# Side-chain changes in a minibinder against a winged helix-turn-helix regulator

The target is a winged helix-turn-helix transcriptional regulator from Bacillota.

Target sequence: MIQSGDFCREITALTDALLHLCQRKEKHLLKHAGITSVELRALQAVEEKRQTMRELAQHLGLSPSRVTRVVDSLSRKNLIKREDCPEDRRLCPVVLTPQGLECLKLGEEVLYRFQEQATSCLAEGEKQEVLSVLRRFVKAMEKGMAGE

Starting binder sequence: GLEAILEAAFDKYADRLAKKVSPEEIEKLKEVIKKLAAKIPPEYREDFVEIAINIFLMMRPAPGDPGADFDKQLKKFEETIEEDREDIVEIIKQ

Backbone model:
């Protein structure tokens, strides 16, 4: 039985280690697919359904200024474009270009291969245990943080 | 040095580059990436050059598409890397 203080100390250390490892994953994605993790998430969201800038910001959990920066970067890279909306530009949806769809597929493949290699030492049963525990842990943290 | 880094990276991506640009255009791209990489601390240049090539390849439309003007695309690529330079370096440092 782990004491509460020992749990908090250990989980803090583990989540700090995971953050560091996720930063290495971000470098890998940028190096091999040319996009950041938040850009990949934006491409995934836009593929799922057509969205306005406001809807995309809400989906990604980003401020209006942050989502504008992400969309501008993706637009400069020719991965998305805003459709014309003569009535109100705030309502113009953001859509994938053909290059955007290609980049999304590449980015997803790059992360899949990275994660596959990174966890290759785990047996299949161990992988299922990790998934179960992490799902419960993430949900618990989301619930606890929602009371703030 | 930087010349060796550029040659190694362009060799690594040679097959993908040949599908989208001519040999003459590759030399122009090398010069732009060289100029951009010279602004980067030496220890990050290898990763930076590789990232820049992949960003260019991703931005480059297929031959025959309306946006295939190489000089215009190269200018837009240079601007993109300049806008993203600090973010790129910060990610490399991680």
């Amino acid at each position: 039985m782990i004491q509460s203080g020992d749990f908090c100390r250990e989980i803090t250390a583990l989540t700090d280690a995971l953050l560091h490892l996720c930063q290495r994953k971000e470098k890998h994605l940028l190096k091999h697919a040319g996009i950041t993790s938040v850009e990949l998430r934006a491409l995934q969201a836009v593929e799922e359904k057509r969205q306005t800038m406001r809807e995309l910001a809400q989906h990604l959990g980003l401020s209006p200024s942050r989502v504008t920066r992400v969309v501008d970067s993706l637009s400069r890279k020719n991965l998305i474009k805003r459709e014309d909306c003569p009535e109100d530009r705030r309502l113009c949806p953001v859509v994938l270009t053909p290059q955007g769809l290609e980049c999304l597929k590449l980015g997803e493949e790059v992360l899949y291969r990275f994660q596959e290699q990174a966890t290759s030492c785990l047996a299949e049963g161990e992988k299922q245990e990790v998934l179960s525990v992490l799902r419960r842990f993430v949900k618990a943290m989301e619930k606890g943080m929602a009371g703030e | 040095g930087l010349e060796a880094i550029l040659e190694a990276a362009f060799d690594k991506y040679a097959d993908r580059l040949a599908k989208k640009v001519s040999p003459e255009e590759i030399e122009k791209l090398k010069e732009v990436i060289k100029k951009l990489a010279a602004k980067i601390p030496p220890e990050y240049r290898e990763d930076f050059v590789e990232i820049a090539i992949n960003i260019f390849l991703m931005m480059r439309p297929a031959p025959g598409d309306p946006g295939a003007d190489f000089d215009k695309q190269l200018k837009k690529f240079e601007e993109t890397i300049e806008e993203d330079r600090e973010d790129i370096v910060e990610i490399i440092k991680q």

All structures and effects described here came from computation, and none was measured by experiment.

## Helices 3 and 4 against the target's Lys31 and Lys77

The predicted affinity conferred by Ile51→Phe with Thr80→Ile fell far below that of the starting binder, which remained the working design. Ile51, in the binder's helix 3, had packed against the target's Leu30 and Lys31, and Thr80, in helix 4, against its Lys77. The candidate could not be placed reliably on the target. A phenyl ring may have been too bulky at position 51, but either change could have been responsible.

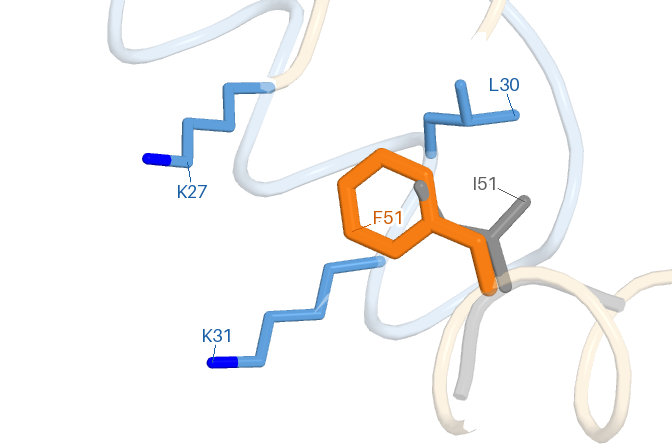
Ile51→Phe near the target's Lys27, Leu30 and Lys31, with the old side chain gray, the new one orange and target residues blue. These views use one predicted model apiece and draw its polar contacts as dashes; the description keeps to bonds found in a majority of the models.

With Glu50→Tyr and Thr80→Asn, predicted binding diminished, and neither change was kept. Glu50, in helix 3, had formed a salt bridge with the target's Lys31, which neutral tyrosine cannot do. The binding geometry was uncertain, so the fate of position 80's contact with Lys77 was unknown.

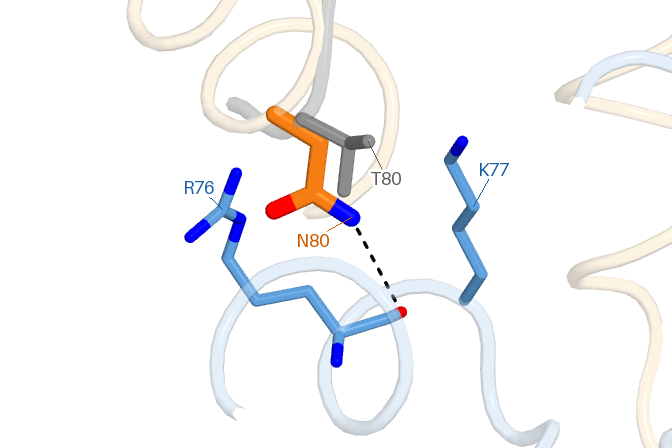
Thr80→Asn near the target's Arg76 and Lys77.

Swapping in Thr80→Tyr and Asp84→Glu gave a stronger predicted binder, which became the working design. Where threonine had reached only the target's Lys77, Tyr80 packed against Ser73, Arg76 and Lys77 and hydrogen-bonded to Ser73 and Lys77. Tyrosine suits such a surface, since its ring can lie along the hydrocarbon stems of basic residues while its hydroxyl finds polar partners. One turn along helix 4, position 84 moved its salt bridge from the target's Arg76 to Arg69, and the binder's Glu83 paired with Arg76 instead. The two changes' contributions could not be separated.

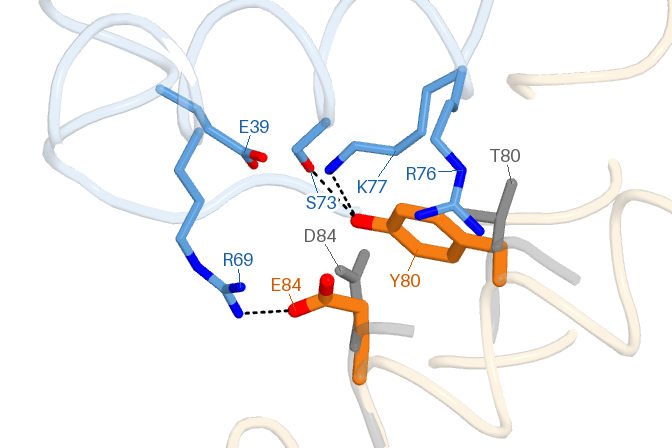
Thr80→Tyr and Asp84→Glu with the target's Glu39, Arg69, Ser73, Arg76 and Lys77.

The pair Tyr80→Asp and Glu83→Ala greatly weakened the predicted interaction and was discarded. No dependable model of the complex emerged. The changes removed both the ring lying on the target's Ser73, Arg76 and Lys77 and the carboxylate paired with Arg76, and a short aspartate presumably could not replace them.

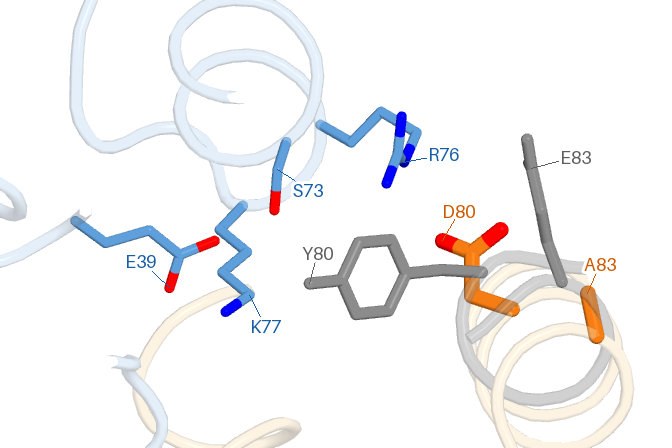
Tyr80→Asp and Glu83→Ala near the target's Glu39, Ser73, Arg76 and Lys77.

The affinity computed for Ile51→Phe with Glu84→Ser trailed far behind that of the working design, which stood. Serine gave up the charge that had paired with the target's Arg69, and the binder's position was unresolved. Phe51 had now accompanied two large losses with different partners, suggesting, without proving, a poor fit against the target's Leu30 and Lys31.

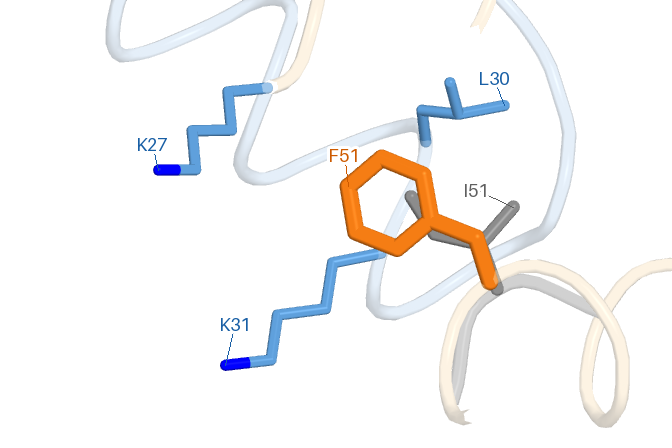
Ile51→Phe beside the target's Lys27, Leu30 and Lys31.

## Helix 1 at the rim

In the Tyr13→His mutant, predicted binding was enhanced, and the change was carried forward. Tyr13, in the binder's helix 1, had only grazed the target's Lys31, and histidine made no lasting contact with the target. Elsewhere, the binder's Met58 stopped packing against the target's Ile35. These contacts did not explain the gain.

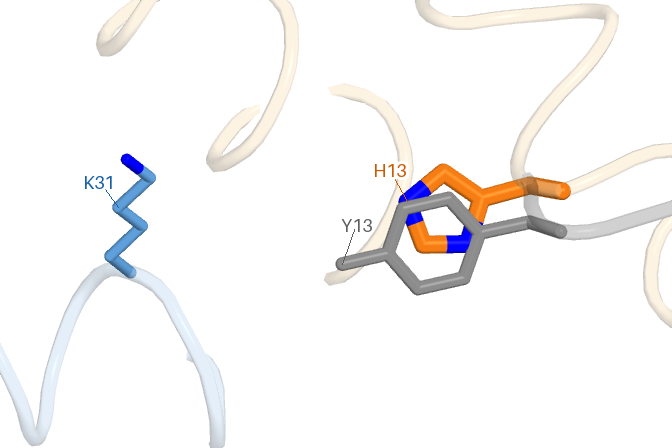
Tyr13→His near the target's Lys31.

## The faces of helices 3 and 4

Introducing Ile55→Gln and Ile91→Arg left a much weaker binder in the prediction, so both isoleucines stayed. Ile55, in helix 3, had packed on the target's Lys77, whereas glutamine hydrogen-bonded to the backbone of Gly34. Ile91, in helix 4, had rested on the target's Glu26, Lys27 and Leu30; arginine formed a salt bridge with Glu26 and packed on Leu30 and Thr36. Meanwhile, the binder's Met59 and Tyr80 lost contacts with Lys77, and Met58 lost a backbone hydrogen bond to Gln99. The new polar bonds apparently did not repay the disturbed packing.

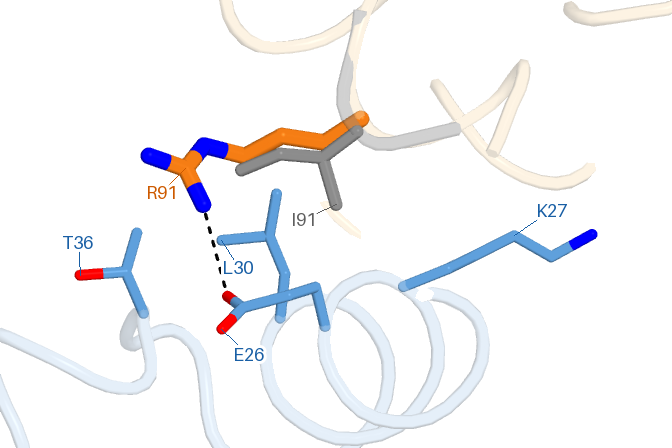
Ile91→Arg with the target's Glu26, Lys27, Leu30 and Thr36.

Together, Asp47→Glu and Ile92→Tyr weakened the modelled interaction and were dropped. Asp47, in helix 3, had formed salt bridges with the target's Lys27 and Lys31, but glutamate merely packed on Lys31. Tyr92, in helix 4, packed on Lys27 and hydrogen-bonded to its backbone, where isoleucine had made only slight contact. The lost bridges were the likelier cause: an extra methylene keeps the charge but can move it out of position.

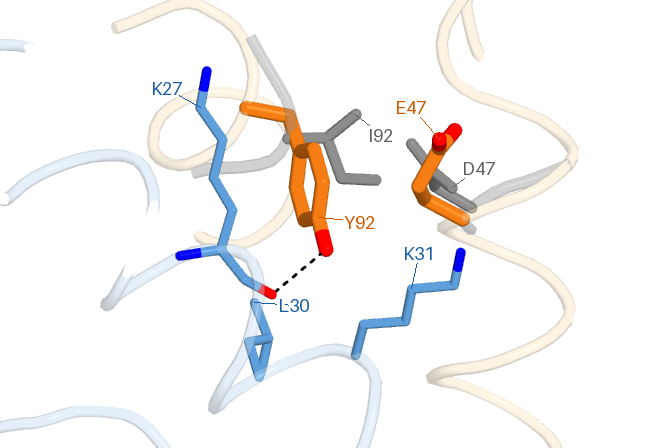
Asp47→Glu and Ile92→Tyr with the target's Lys27, Leu30 and Lys31.

The expected affinity with Met59→Asp was far lower than that of the working design, so methionine was retained. Met59, in helix 3, had packed on the target's Arg76 and Lys77 and made a backbone hydrogen bond to Asn78. With aspartate, no trustworthy arrangement was found. An acid might seem a natural partner for two basic residues, but this single change suggested that the site needed a long nonpolar chain against their stems.

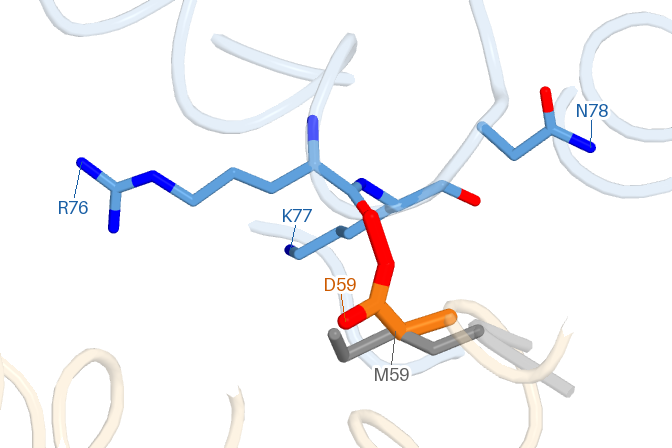
Met59→Asp near the target's Arg76, Lys77 and Asn78.

For the double mutant Ile51→Leu and Glu79→Ala, computed binding diminished sharply, and the working design was unchanged. The model could not settle how the proteins met. Glu79, in helix 4, had only brushed the target's Arg76, so suspicion fell mainly on position 51. Leucine matches isoleucine in size but branches differently, which may matter against the target's Leu30 and Lys31.

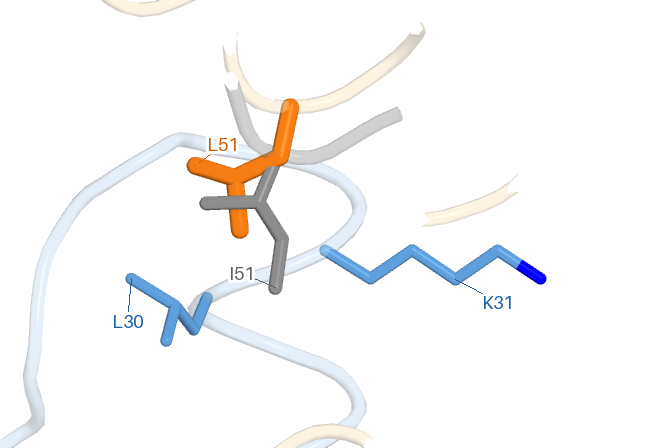
Ile51→Leu near the target's Leu30 and Lys31.

## Around the target's Asn78 and Glu102

With Met58→Gly and Gln73→Asp swapped in, the binder was predicted to bind more strongly and became the working design. Met58, in helix 3, had packed on the target's Gly34, Lys77 and Leu79, while glycine kept only faint contacts. Asp73, in helix 4, hydrogen-bonded to the target's Asn78, where glutamine had found no stable partner. The binder also gained a salt bridge from Lys20 to Glu102, packing of Ile55 on Gly34, and a backbone hydrogen bond from Met59 to Gln99. Removing the methionine may have let the surfaces settle together, though neither change was tested alone.

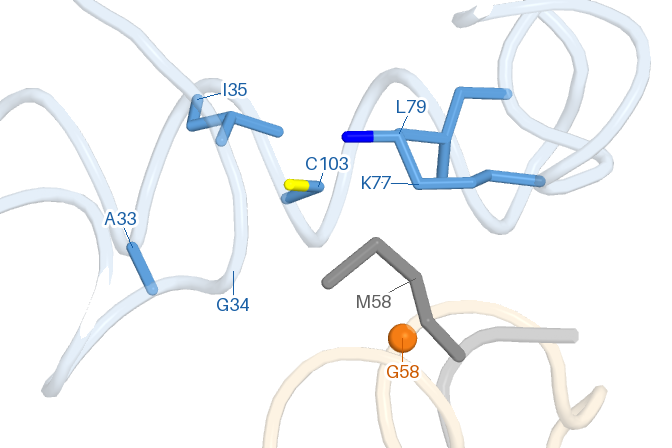
Met58→Gly with the target's Ala33, Gly34, Ile35, Lys77, Leu79 and Cys103.

The combination of Lys20→Phe and Glu83→Phe severely weakened the predicted interaction and was not adopted. Lys20, in helix 1, had paired with the target's Glu102, and Glu83 with its Arg76. Uncharged rings can form neither salt bridge, a plausible reason for the loss, although the candidate's placement was too uncertain to show it.

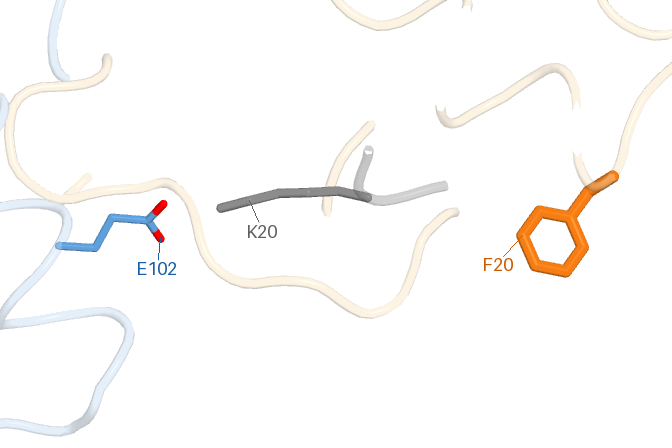
Lys20→Phe near the target's Glu102, with the variant laid onto the earlier design's pose.

## The binder's C-terminus and nearby helices

The predicted affinity conferred by Gln94→Asn roughly equalled that of the working design, which kept its glutamine. Both amides packed on the target's Gln23 from the binder's terminal loop, so side-chain length seemed to matter little there.

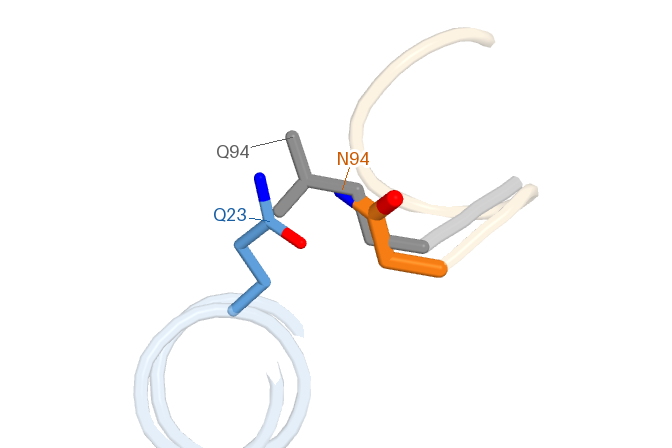
Gln94→Asn beside the target's Gln23.

In the mutant carrying Glu50→Arg and Ile91→Val, modelled binding dropped steeply, and both changes were set aside. No convincing binding mode was obtained. Glu50 had lain against the target's Lys31, which arginine could repel, and valine offered one carbon fewer to cover Glu26, Lys27 and Leu30. Either could have contributed.

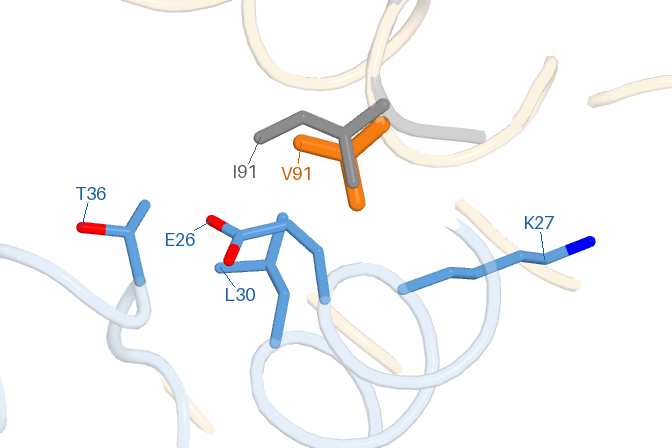
Ile91→Val near the target's Glu26, Lys27, Leu30 and Thr36, with the variant laid onto the earlier design's pose.

Swapping in Lys76→His and Gln94→His produced a weaker predicted binder, which was not taken forward. The binder's Lys76, in helix 4, had packed on the target's Arg76 and hydrogen-bonded to Asn78. The shorter histidine held neither contact, and the binder's Asp73 also lost its bond to Asn78. Because His94 still packed on the target's Gln23, position 76 was the more probable cause.

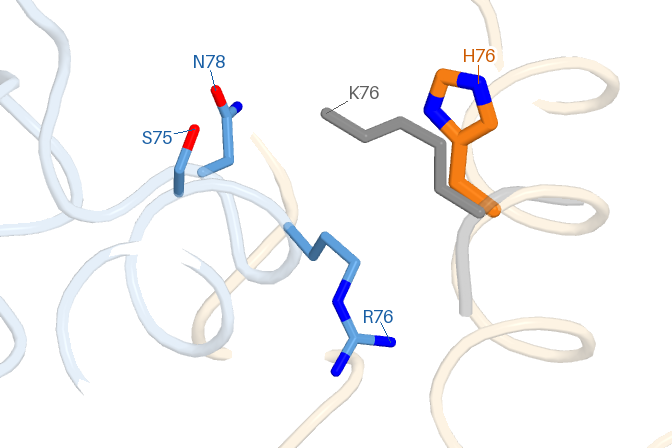
Lys76→His near the target's Ser75, Arg76 and Asn78.

## The whole interface

The best design carried Tyr13→His, Met58→Gly, Gln73→Asp, Thr80→Tyr and Asp84→Glu. It was predicted to bind far better than the starting binder, with a confidently modelled interface.

Its sequence: GLEAILEAAFDKHADRLAKKVSPEEIEKLKEVIKKLAAKIPPEYREDFVEIAINIFLGMRPAPGDPGADFDKDLKKFEEYIEEEREDIVEIIKQ

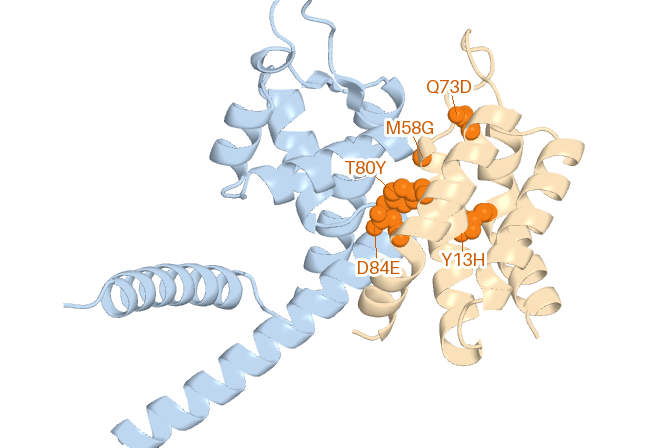
The final complex, with the target pale blue, the binder pale orange and side chains that differ from the start as orange spheres.

The predictions favored nonpolar packing on two patches of this target. On the helix bearing Lys27, Leu30 and Lys31, they favored the binder's Ile51 and Ile91, with Asp47 pairing with both lysines. Around the target's Arg76 and Lys77, they favored Ile55, a long nonpolar Met59, and Tyr80 for both packing and hydrogen bonding.

Polar contacts completed the favored interface: the binder's acidic Glu83 and Glu84 both paired with the target's Arg76 in the final model, Asp73 and Lys76 bonded to Asn78, and Lys20 paired with Glu102. Position 58 needed no side chain, at least alongside Asp73, and position 94 accepted either amide.

The predictions argued against aspartate at binder position 59 and, less directly because the changes came in pairs, against reshaping Ile51 or Ile91, making position 55 polar, lengthening Asp47, shortening Lys76, or removing charges that face oppositely charged target residues.